# Reading an antibody interface with an acyl carrier protein

Our target was the acyl carrier protein of the Act minimal polyketide synthase, from actinomycetes: MRLTQADLVRAIRAAAGDSELADLDGDILELRFDELGYDSLALLEVAATLRRTHGITVPEDAVVELGTPAELLRFVNEGVR

Our starting binder was an antibody Fv: VH: EVQLVQSGAEVKKPGESLKISCKGSGYTSTIFRIGWVRQMPGKGLEWMGMIVALALLVYYSEKFKVQVTISADKSISTAYLQWSSLKASDTAMYYCARPKSSWSTELFYWGQGTLVTVSS VL: DIVMTQTPLSLSVTPGQPASISCRSSQSLLRRNGHTFLHWYLQKPGQSPQLLIYEASNRASGVPDRFSGSGSGTDFTLKISRVEAEDVGVYYCMQGLHNTPTFGQGTKVEIK

Here is the predicted structure of the unmutated complex.
Amino acid sequence: MRLTQADLVRAIRAAAGDSELADLDGDILELRFDELGYDSLALLEVAATLRRTHGITVPEDAVVELGTPAELLRFVNEGVR
Amino acid sequence: EVQLVQSGAEVKKPGESLKISCKGSGYTSTIFRIGWVRQMPGKGLEWMGMIVALALLVYYSEKFKVQVTISADKSISTAYLQWSSLKASDTAMYYCARPKSSWSTELFYWGQGTLVTVSS
Amino acid sequence: DIVMTQTPLSLSVTPGQPASISCRSSQSLLRRNGHTFLHWYLQKPGQSPQLLIYEASNRASGVPDRFSGSGSGTDFTLKISRVEAEDVGVYYCMQGLHNTPTFGQGTKVEIK
Repeated sequence: MRLTQADLVRAIRAAAGDSELADLDGDILELRFDELGYDSLALLEVAATLRRTHGITVPEDAVVELGTPAELLRFVNEGVR
Repeated sequence: EVQLVQSGAEVKKPGESLKISCKGSGYTSTIFRIGWVRQMPGKGLEWMGMIVALALLVYYSEKFKVQVTISADKSISTAYLQWSSLKASDTAMYYCARPKSSWSTELFYWGQGTLVTVSS
Repeated sequence: DIVMTQTPLSLSVTPGQPASISCRSSQSLLRRNGHTFLHWYLQKPGQSPQLLIYEASNRASGVPDRFSGSGSGTDFTLKISRVEAEDVGVYYCMQGLHNTPTFGQGTKVEIK
């Protein structure tokens, strides 16, 4: 299954709400999650949401080490099937 | 404790290829970020790029983007820096370095350096 | 690329006297979340660089309290309250704002 940026943005909004620091519908792929205003707890919630909505498992110790949306999308689409 | 151990010094001729390594040791998992820093003789530090091993994603400095390849083997916690065709101007000390975590940008851990000498 | 400019490029200090090194960035190093991505390193002769100060003002573990950092936005200062012989080497500032950091030119500190 291939996760899109739009899928990820929906999961982020569902898990942790909108960003107050940037427009999630904008050019965010290379912005760090903490530049978007999310902490490691928020990323754990995003991982849980992705499991629920897309059947994708991102291990907890991996998701908190993926620093940008680009890194997370690459990990999900290239390494986990 | 985390340590970065680099491969040994190299003496090469122009046109030859080279791949040097940086191995993480200690309690390191397959989750790591390794940056490469060049220091030409008598000169300052230059950032070359960084690999995010978990995602196999490389962030290159514009200057080095087409000059080197940065890669990793997650199974042995090792990052690589390689040239397809060395030039005399590649003579330098090369350091690997990493932050404490993906949430930090300061380079806390540094390798011992790999001296690369390219001469005819 | 963010240009990091250090002054002075060389500094000769009498032992026990203070030293001050400036670093200026070509754009603000303030992250969207309010953190500042300016870091200081020391490279002693024949050694790898070592982290001294992170995020402008925080001393790294094991760094003596005679080292302090200050500044915000684009202008940053590293101070050594009393220079000791072991402090000789080249000091670098580095911006870590983006995934392609850049270093200042370095400031060589010597004992006279």

Numbering runs sequentially along each chain. I will mark binder residues VH or VL, and residues without a chain label belong to the target. Whether a mutation strengthened, weakened or preserved binding was judged by computation, and the structures too were modelled rather than measured.

The site was largely helical and rich in acidic residues. At the start, CDR-H2 lay against A62, E71, R74 and F75, while CDR-H1 reached E65 and E71. CDR-H3 placed VH W103 against D34, D39, S40 and L43, and CDR-L1 met L21, D34 and E35.

## 1. VH F32R

The VH F32R mutant was a keeper, predicted to bind better than the start, and it became the running best. The phenylalanine in CDR-H1 had made no lasting contact. Arginine lay against E65 and formed a salt bridge with it, which suggests that a long, positive side chain suited this acidic patch.

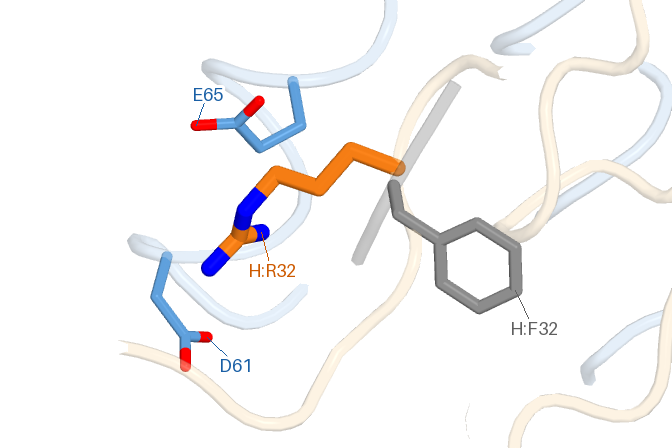
VH F32R near D61 and E65, with the old side chain in gray, the new one in orange and target residues in blue. These views use one predicted model apiece and draw its polar contacts as dashes; only those that persist from model to model count as bonds in the text.

## 2. VH S102G

If VH S102G were made, binding would probably be unchanged, so it was not kept. Serine in CDR-H3 had touched E65 and hydrogen-bonded to the backbone of V64. Glycine lost the E65 contact but bonded to V64 through its own backbone and retained a backbone bond to target R32. The side chain therefore seemed dispensable.

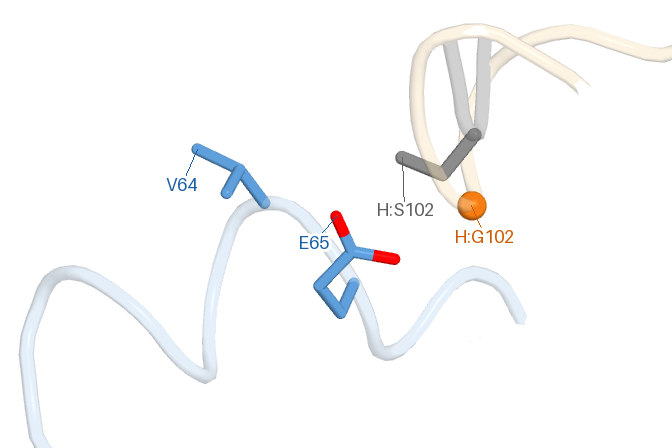
VH S102G beside target V64 and E65.

## 3. VH L57Y, VH Y59R and VL L97V

Assessed for binding, the mutant combining VH L57Y, VH Y59R and VL L97V was predicted to match the running best, and it was set aside. In CDR-H2, VH Y57 kept leucine's contacts with A70 and E71, reached R74 and hydrogen-bonded to E30. VH R59 exchanged tyrosine's hydrogen bonds to T68 and E71 for a salt bridge with E30. In CDR-L3, VL V97 lost a glancing contact with E35. Gains and losses may have cancelled.

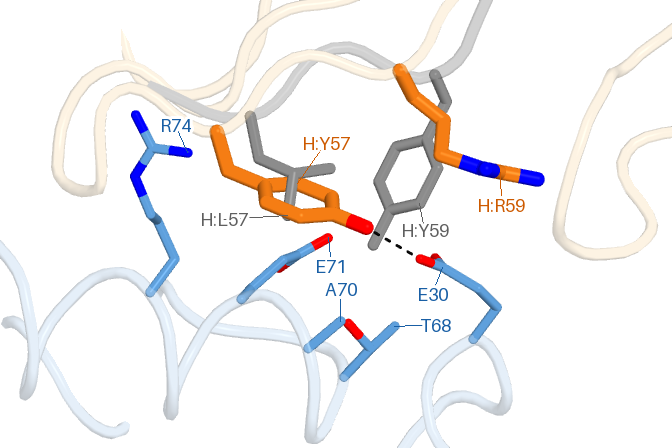
VH L57Y and VH Y59R among target E30, T68, A70, E71 and R74.

## 4. VH W103I

VH W103I against the running best came out equivalent in predicted binding and was not carried forward. The CDR-H3 tryptophan had covered F33, D34, D39, S40 and L43, whereas isoleucine only grazed target R32 and D34. Elsewhere, VL N33 gained a hydrogen bond to D34, and VH R32 lost its bridge to E65. The contacts do not explain why shedding so much packing cost so little.

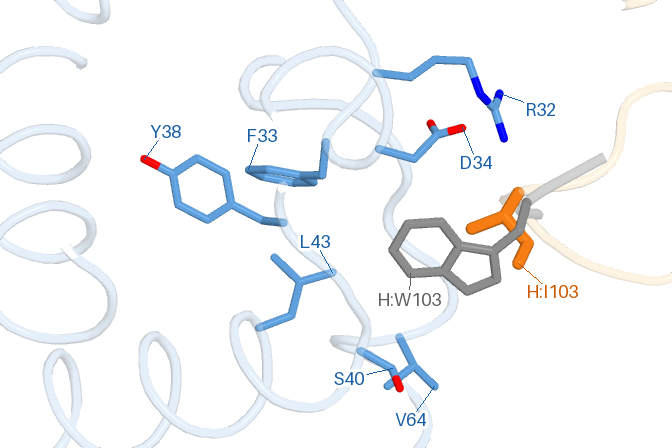
VH W103I with target R32, F33, D34, Y38, S40, L43 and V64.

## 5. VH L54W

The VH L54W mutant was one to drop, with weaker computed binding. Both leucine and tryptophan at this CDR-H2 position rested on A62, E65 and F75. The larger ring found no new partner and may have fitted less comfortably, although the contacts alone do not show why it lost.

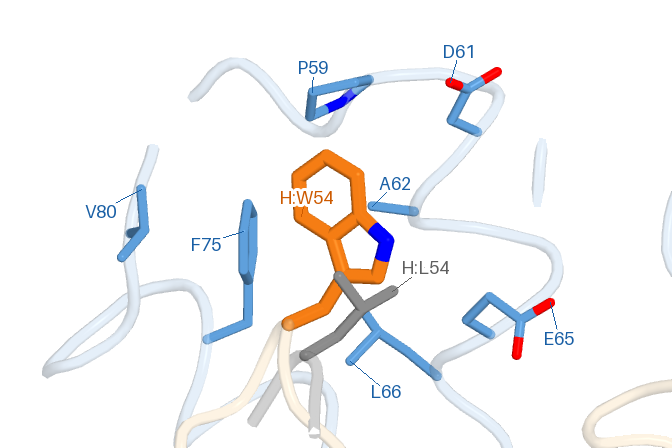
VH L54W and nearby target residues, including A62, E65, L66 and F75.

## 6. VH L56D, VH S102G and VL F37Y

If VH L56D, VH S102G and VL F37Y were made together, binding would be expected to improve, and all three entered the running best. In CDR-L1, VL Y37 leaned on target R32 and hydrogen-bonded to it, where phenylalanine had made no stable contact. VH D56 in CDR-H2 preserved a backbone bond to R74 but brought its negative charge near E78. VH G102 again bonded to the V64 backbone. Meanwhile, VH R32 moved its salt bridge from E65 to D61, and VH R98 paired with E65.

The glycine alone had been neutral, so the gain presumably involved the other mutations or the combination. We cannot credit any single one.

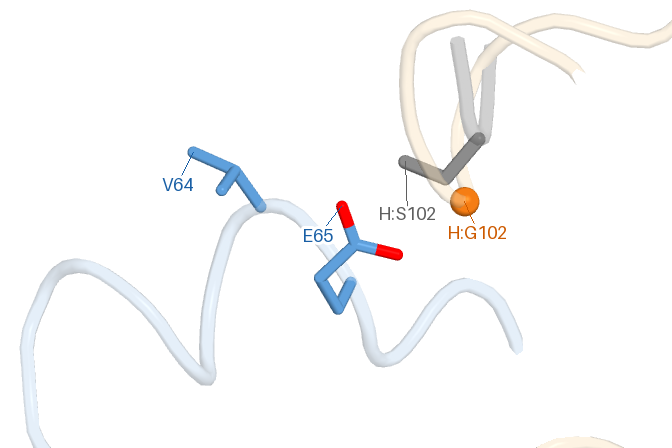
VH S102G, one of this mutant's mutations, with target V64 and E65.

## 7. VH R32N, VH A55Y and VH W103Y

When VH R32N, VH A55Y and VH W103Y were assessed together, predicted binding fell far below the running best, and they were discarded. The mutant could not be placed reliably on the target, so we know only the earlier contacts. VH R32 had bridged to D61, the small VH A55 had sat against E71, and VH W103 had spanned a broad patch including F33, L43 and V64. Lost charge, crowding or altered ring packing could each have contributed.

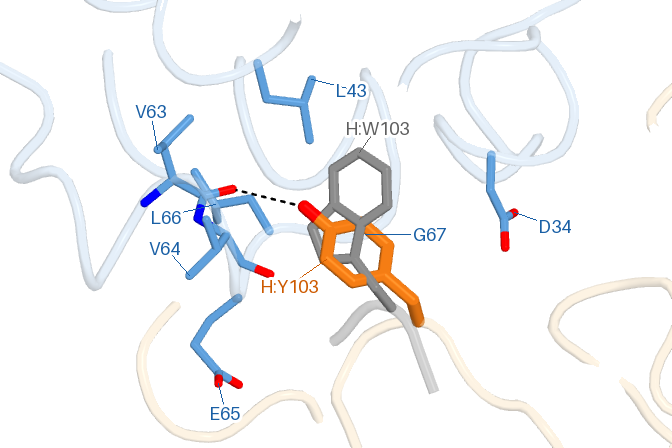
VH W103Y in a tentative placement near target D34, L43 and V63 to G67.

## 8. VH Y59N

Compared with the running best, VH Y59N was computed to be weaker and was rejected. Tyrosine had both touched E71 and hydrogen-bonded to it. Asparagine made no persistent contact, and VL N99 also lost its bond to the E30 backbone. Although polar, asparagine was probably too short to reach from this part of CDR-H2.

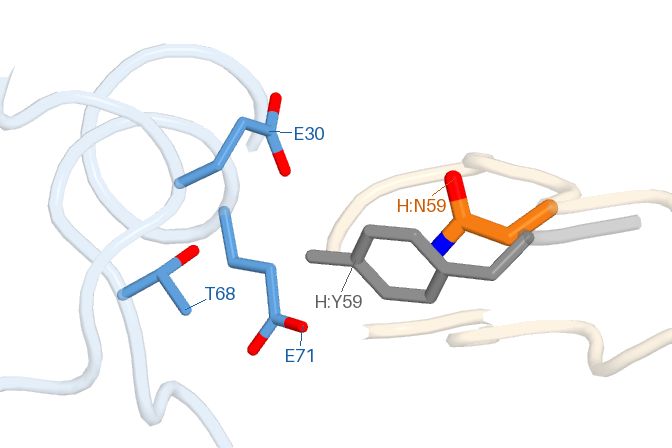
VH Y59N with target E30, T68 and E71.

## 9. VL P101G

The VL P101G mutant earned its place as the running best, with better predicted binding. Neither residue at this CDR-L3 position held any regular contact with the target. Backbone hydrogen bonds to target R32 shifted, however, disappearing from VL G96 and VL L97 and appearing at VH G102. Replacing rigid proline with flexible glycine may have let the loops settle differently.

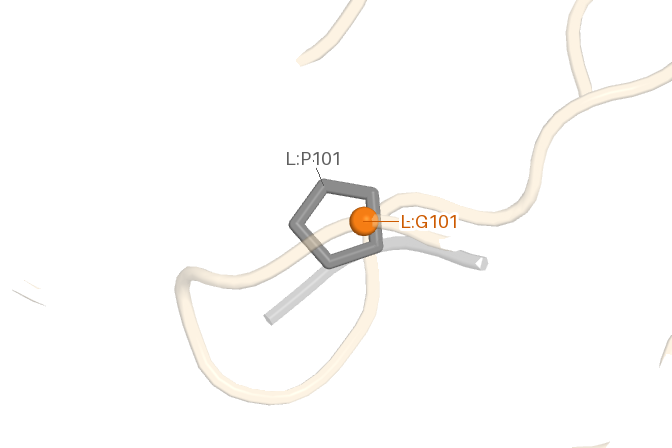
VL P101G, with no target residue near enough to be drawn.

## 10. VL G96T

With VL G96T, binding would probably improve according to the prediction, so this mutation was carried forward. Neither glycine nor threonine engaged the target consistently, but VH T105 now rested against target R32. An indirect effect of CDR-L3 on neighbouring CDR-H3 is one possible reading.

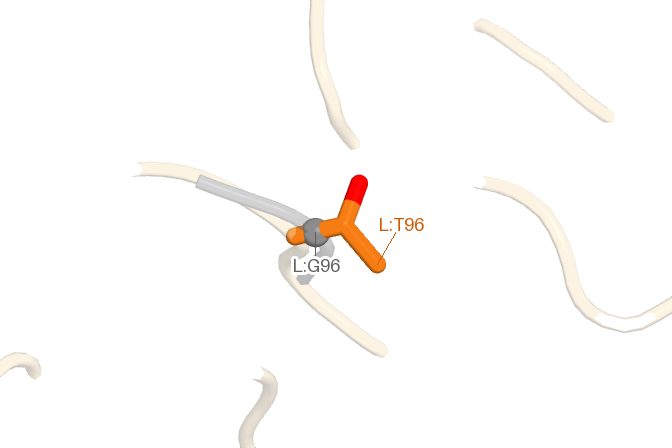
VL G96T, with no target residue within drawing distance.

## 11. VH W103R

Judged on binding, VH W103R was predicted to hold the target about as strongly as the running best, and tryptophan stayed. Arginine gave up the ring's broad packing and its bond to the V63 backbone. Instead, it hydrogen-bonded to the backbones of V64 and L66, while its own backbone bonded to target R32. These polar contacts, with new ones elsewhere to D61 and E65, may have compensated.

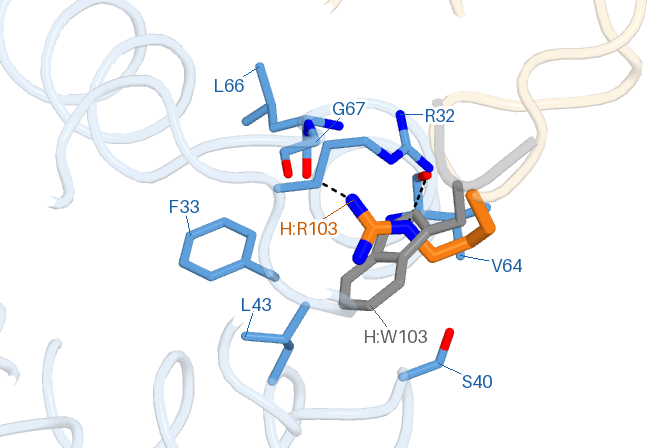
VH W103R with target R32, F33, S40, L43, V64, L66 and G67.

## 12. VH I31L, VH A55V and VH W103F

Set against the running best, the combination of VH I31L, VH A55V and VH W103F was modelled as weaker and was dropped. VH position 31 in CDR-H1 had no sustained contact before or after. VH V55 pressed on R74 and F75, where alanine had touched E71. VH F103 retained much of tryptophan's packing but lost D34, Y38 and the bond to V63. Since larger changes at VH position 103 had been tolerated, bulk at VH position 55 is a suspect, but it was never tested alone.

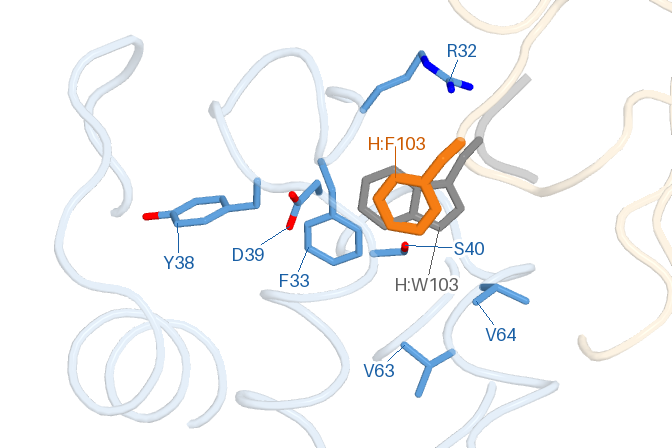
VH W103F with target R32, F33, Y38, D39, S40, V63 and V64.

## 13. VL N99D

The VL N99D mutant brought no predicted gain or loss and was left behind. Asparagine in CDR-L3 had hydrogen-bonded to the E30 backbone. Aspartate instead formed a salt bridge with target R32 but also approached the negative E71, so attraction and repulsion may have balanced.

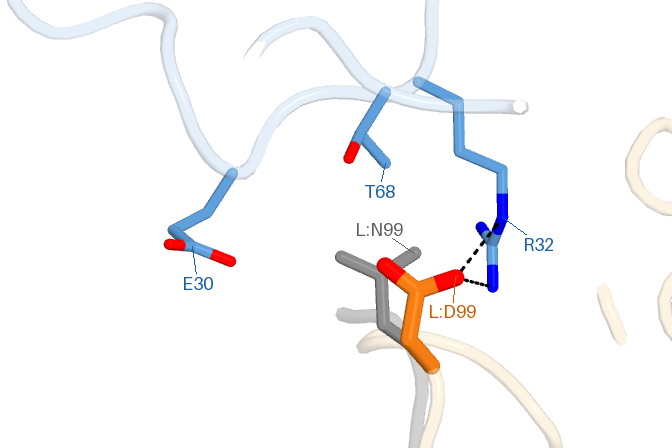
VL N99D near target E30, R32 and T68.

## 14. VL R32K

If VL R32K were made, binding would be expected to stay about the same, so arginine remained. That CDR-L1 arginine had lain against L21 and bonded to its backbone, while lysine merely brushed it. This loop contact apparently contributed little.

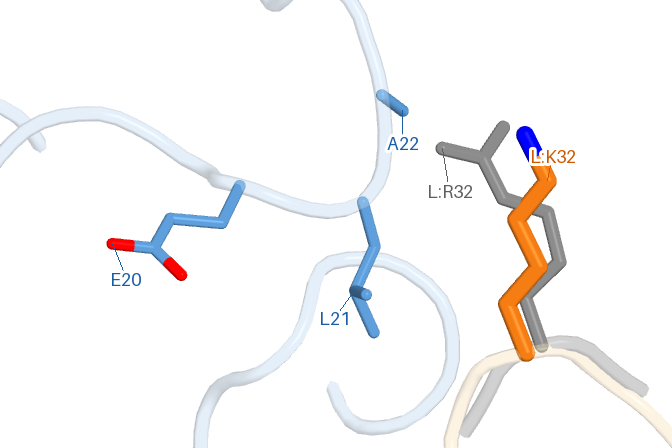
VL R32K beside target E20, L21 and A22.

## 15. VH Y59L

On assessment, VH Y59L was predicted to bind far less strongly than the running best and was rejected. No dependable arrangement of the complex emerged, so leucine's contacts are unknown. It lacks both the ring that had rested on E71 and the hydroxyl that had bonded to it, a plausible reason for the loss.

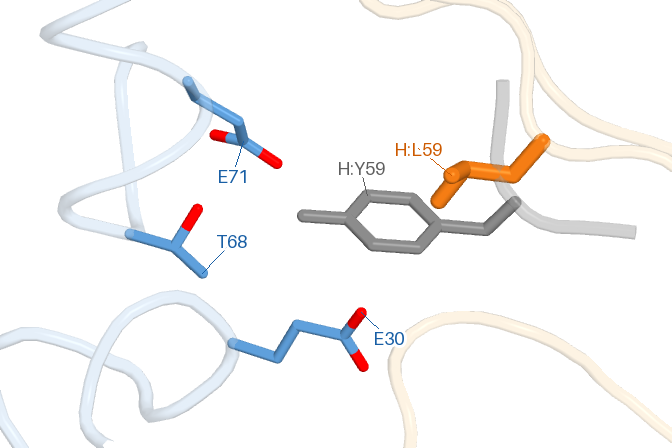
VH Y59L in a tentative placement near target E30, T68 and E71.

## What this target wants from a binder

The overall best design was mutant 10: VH: EVQLVQSGAEVKKPGESLKISCKGSGYTSTIRRIGWVRQMPGKGLEWMGMIVALADLVYYSEKFKVQVTISADKSISTAYLQWSSLKASDTAMYYCARPKSGWSTELFYWGQGTLVTVSS VL: DIVMTQTPLSLSVTPGQPASISCRSSQSLLRRNGHTYLHWYLQKPGQSPQLLIYEASNRASGVPDRFSGSGSGTDFTLKISRVEAEDVGVYYCMQTLHNTGTFGQGTKVEIK

It carried VH F32R, VH L56D and VH S102G with VL F37Y, VL G96T and VL P101G. Its predicted binding was far better than that of the start, and its interface was modelled with confidence.

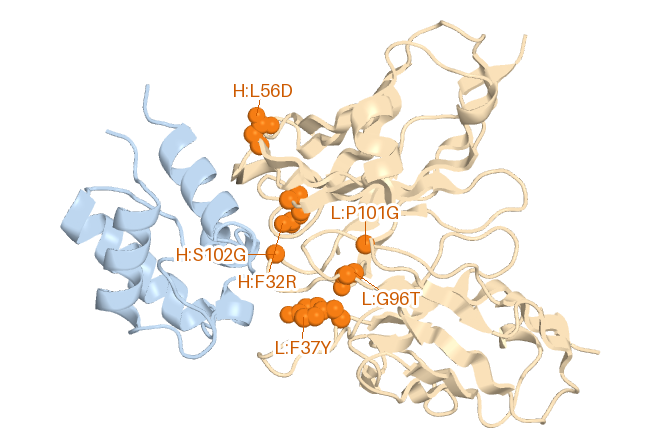
The whole final complex, with the target in pale blue, the binder in pale orange and side chains that differ from the start as orange spheres.

The predictions favored positive charges and hydrogen-bond donors facing the acidic surface. VH R33 paired with E71, framework VH K74 with E78, and VL R31 with E35. Arginine also helped at VH position 32, although it was not among the final contacts. At VH position 59, the preference seemed to be for a long side chain with a polar tip: tyrosine served, and arginine was tolerated alongside other mutations.

For packing, the predictions favored modest side chains in CDR-H2, with VH L54 against A62, E65 and F75, and VH A55 against E71. VH W103 covered a broad patch, yet isoleucine or arginine did about as well, so extensive contact did not make a residue essential. VH position 102 needed only its backbone. Away from direct contact, CDR-L3 did better with VL T96 and VL G101.

The predictions argued against asparagine or leucine at VH position 59, against tryptophan at VH position 54 and, less certainly, against added bulk at VH position 55.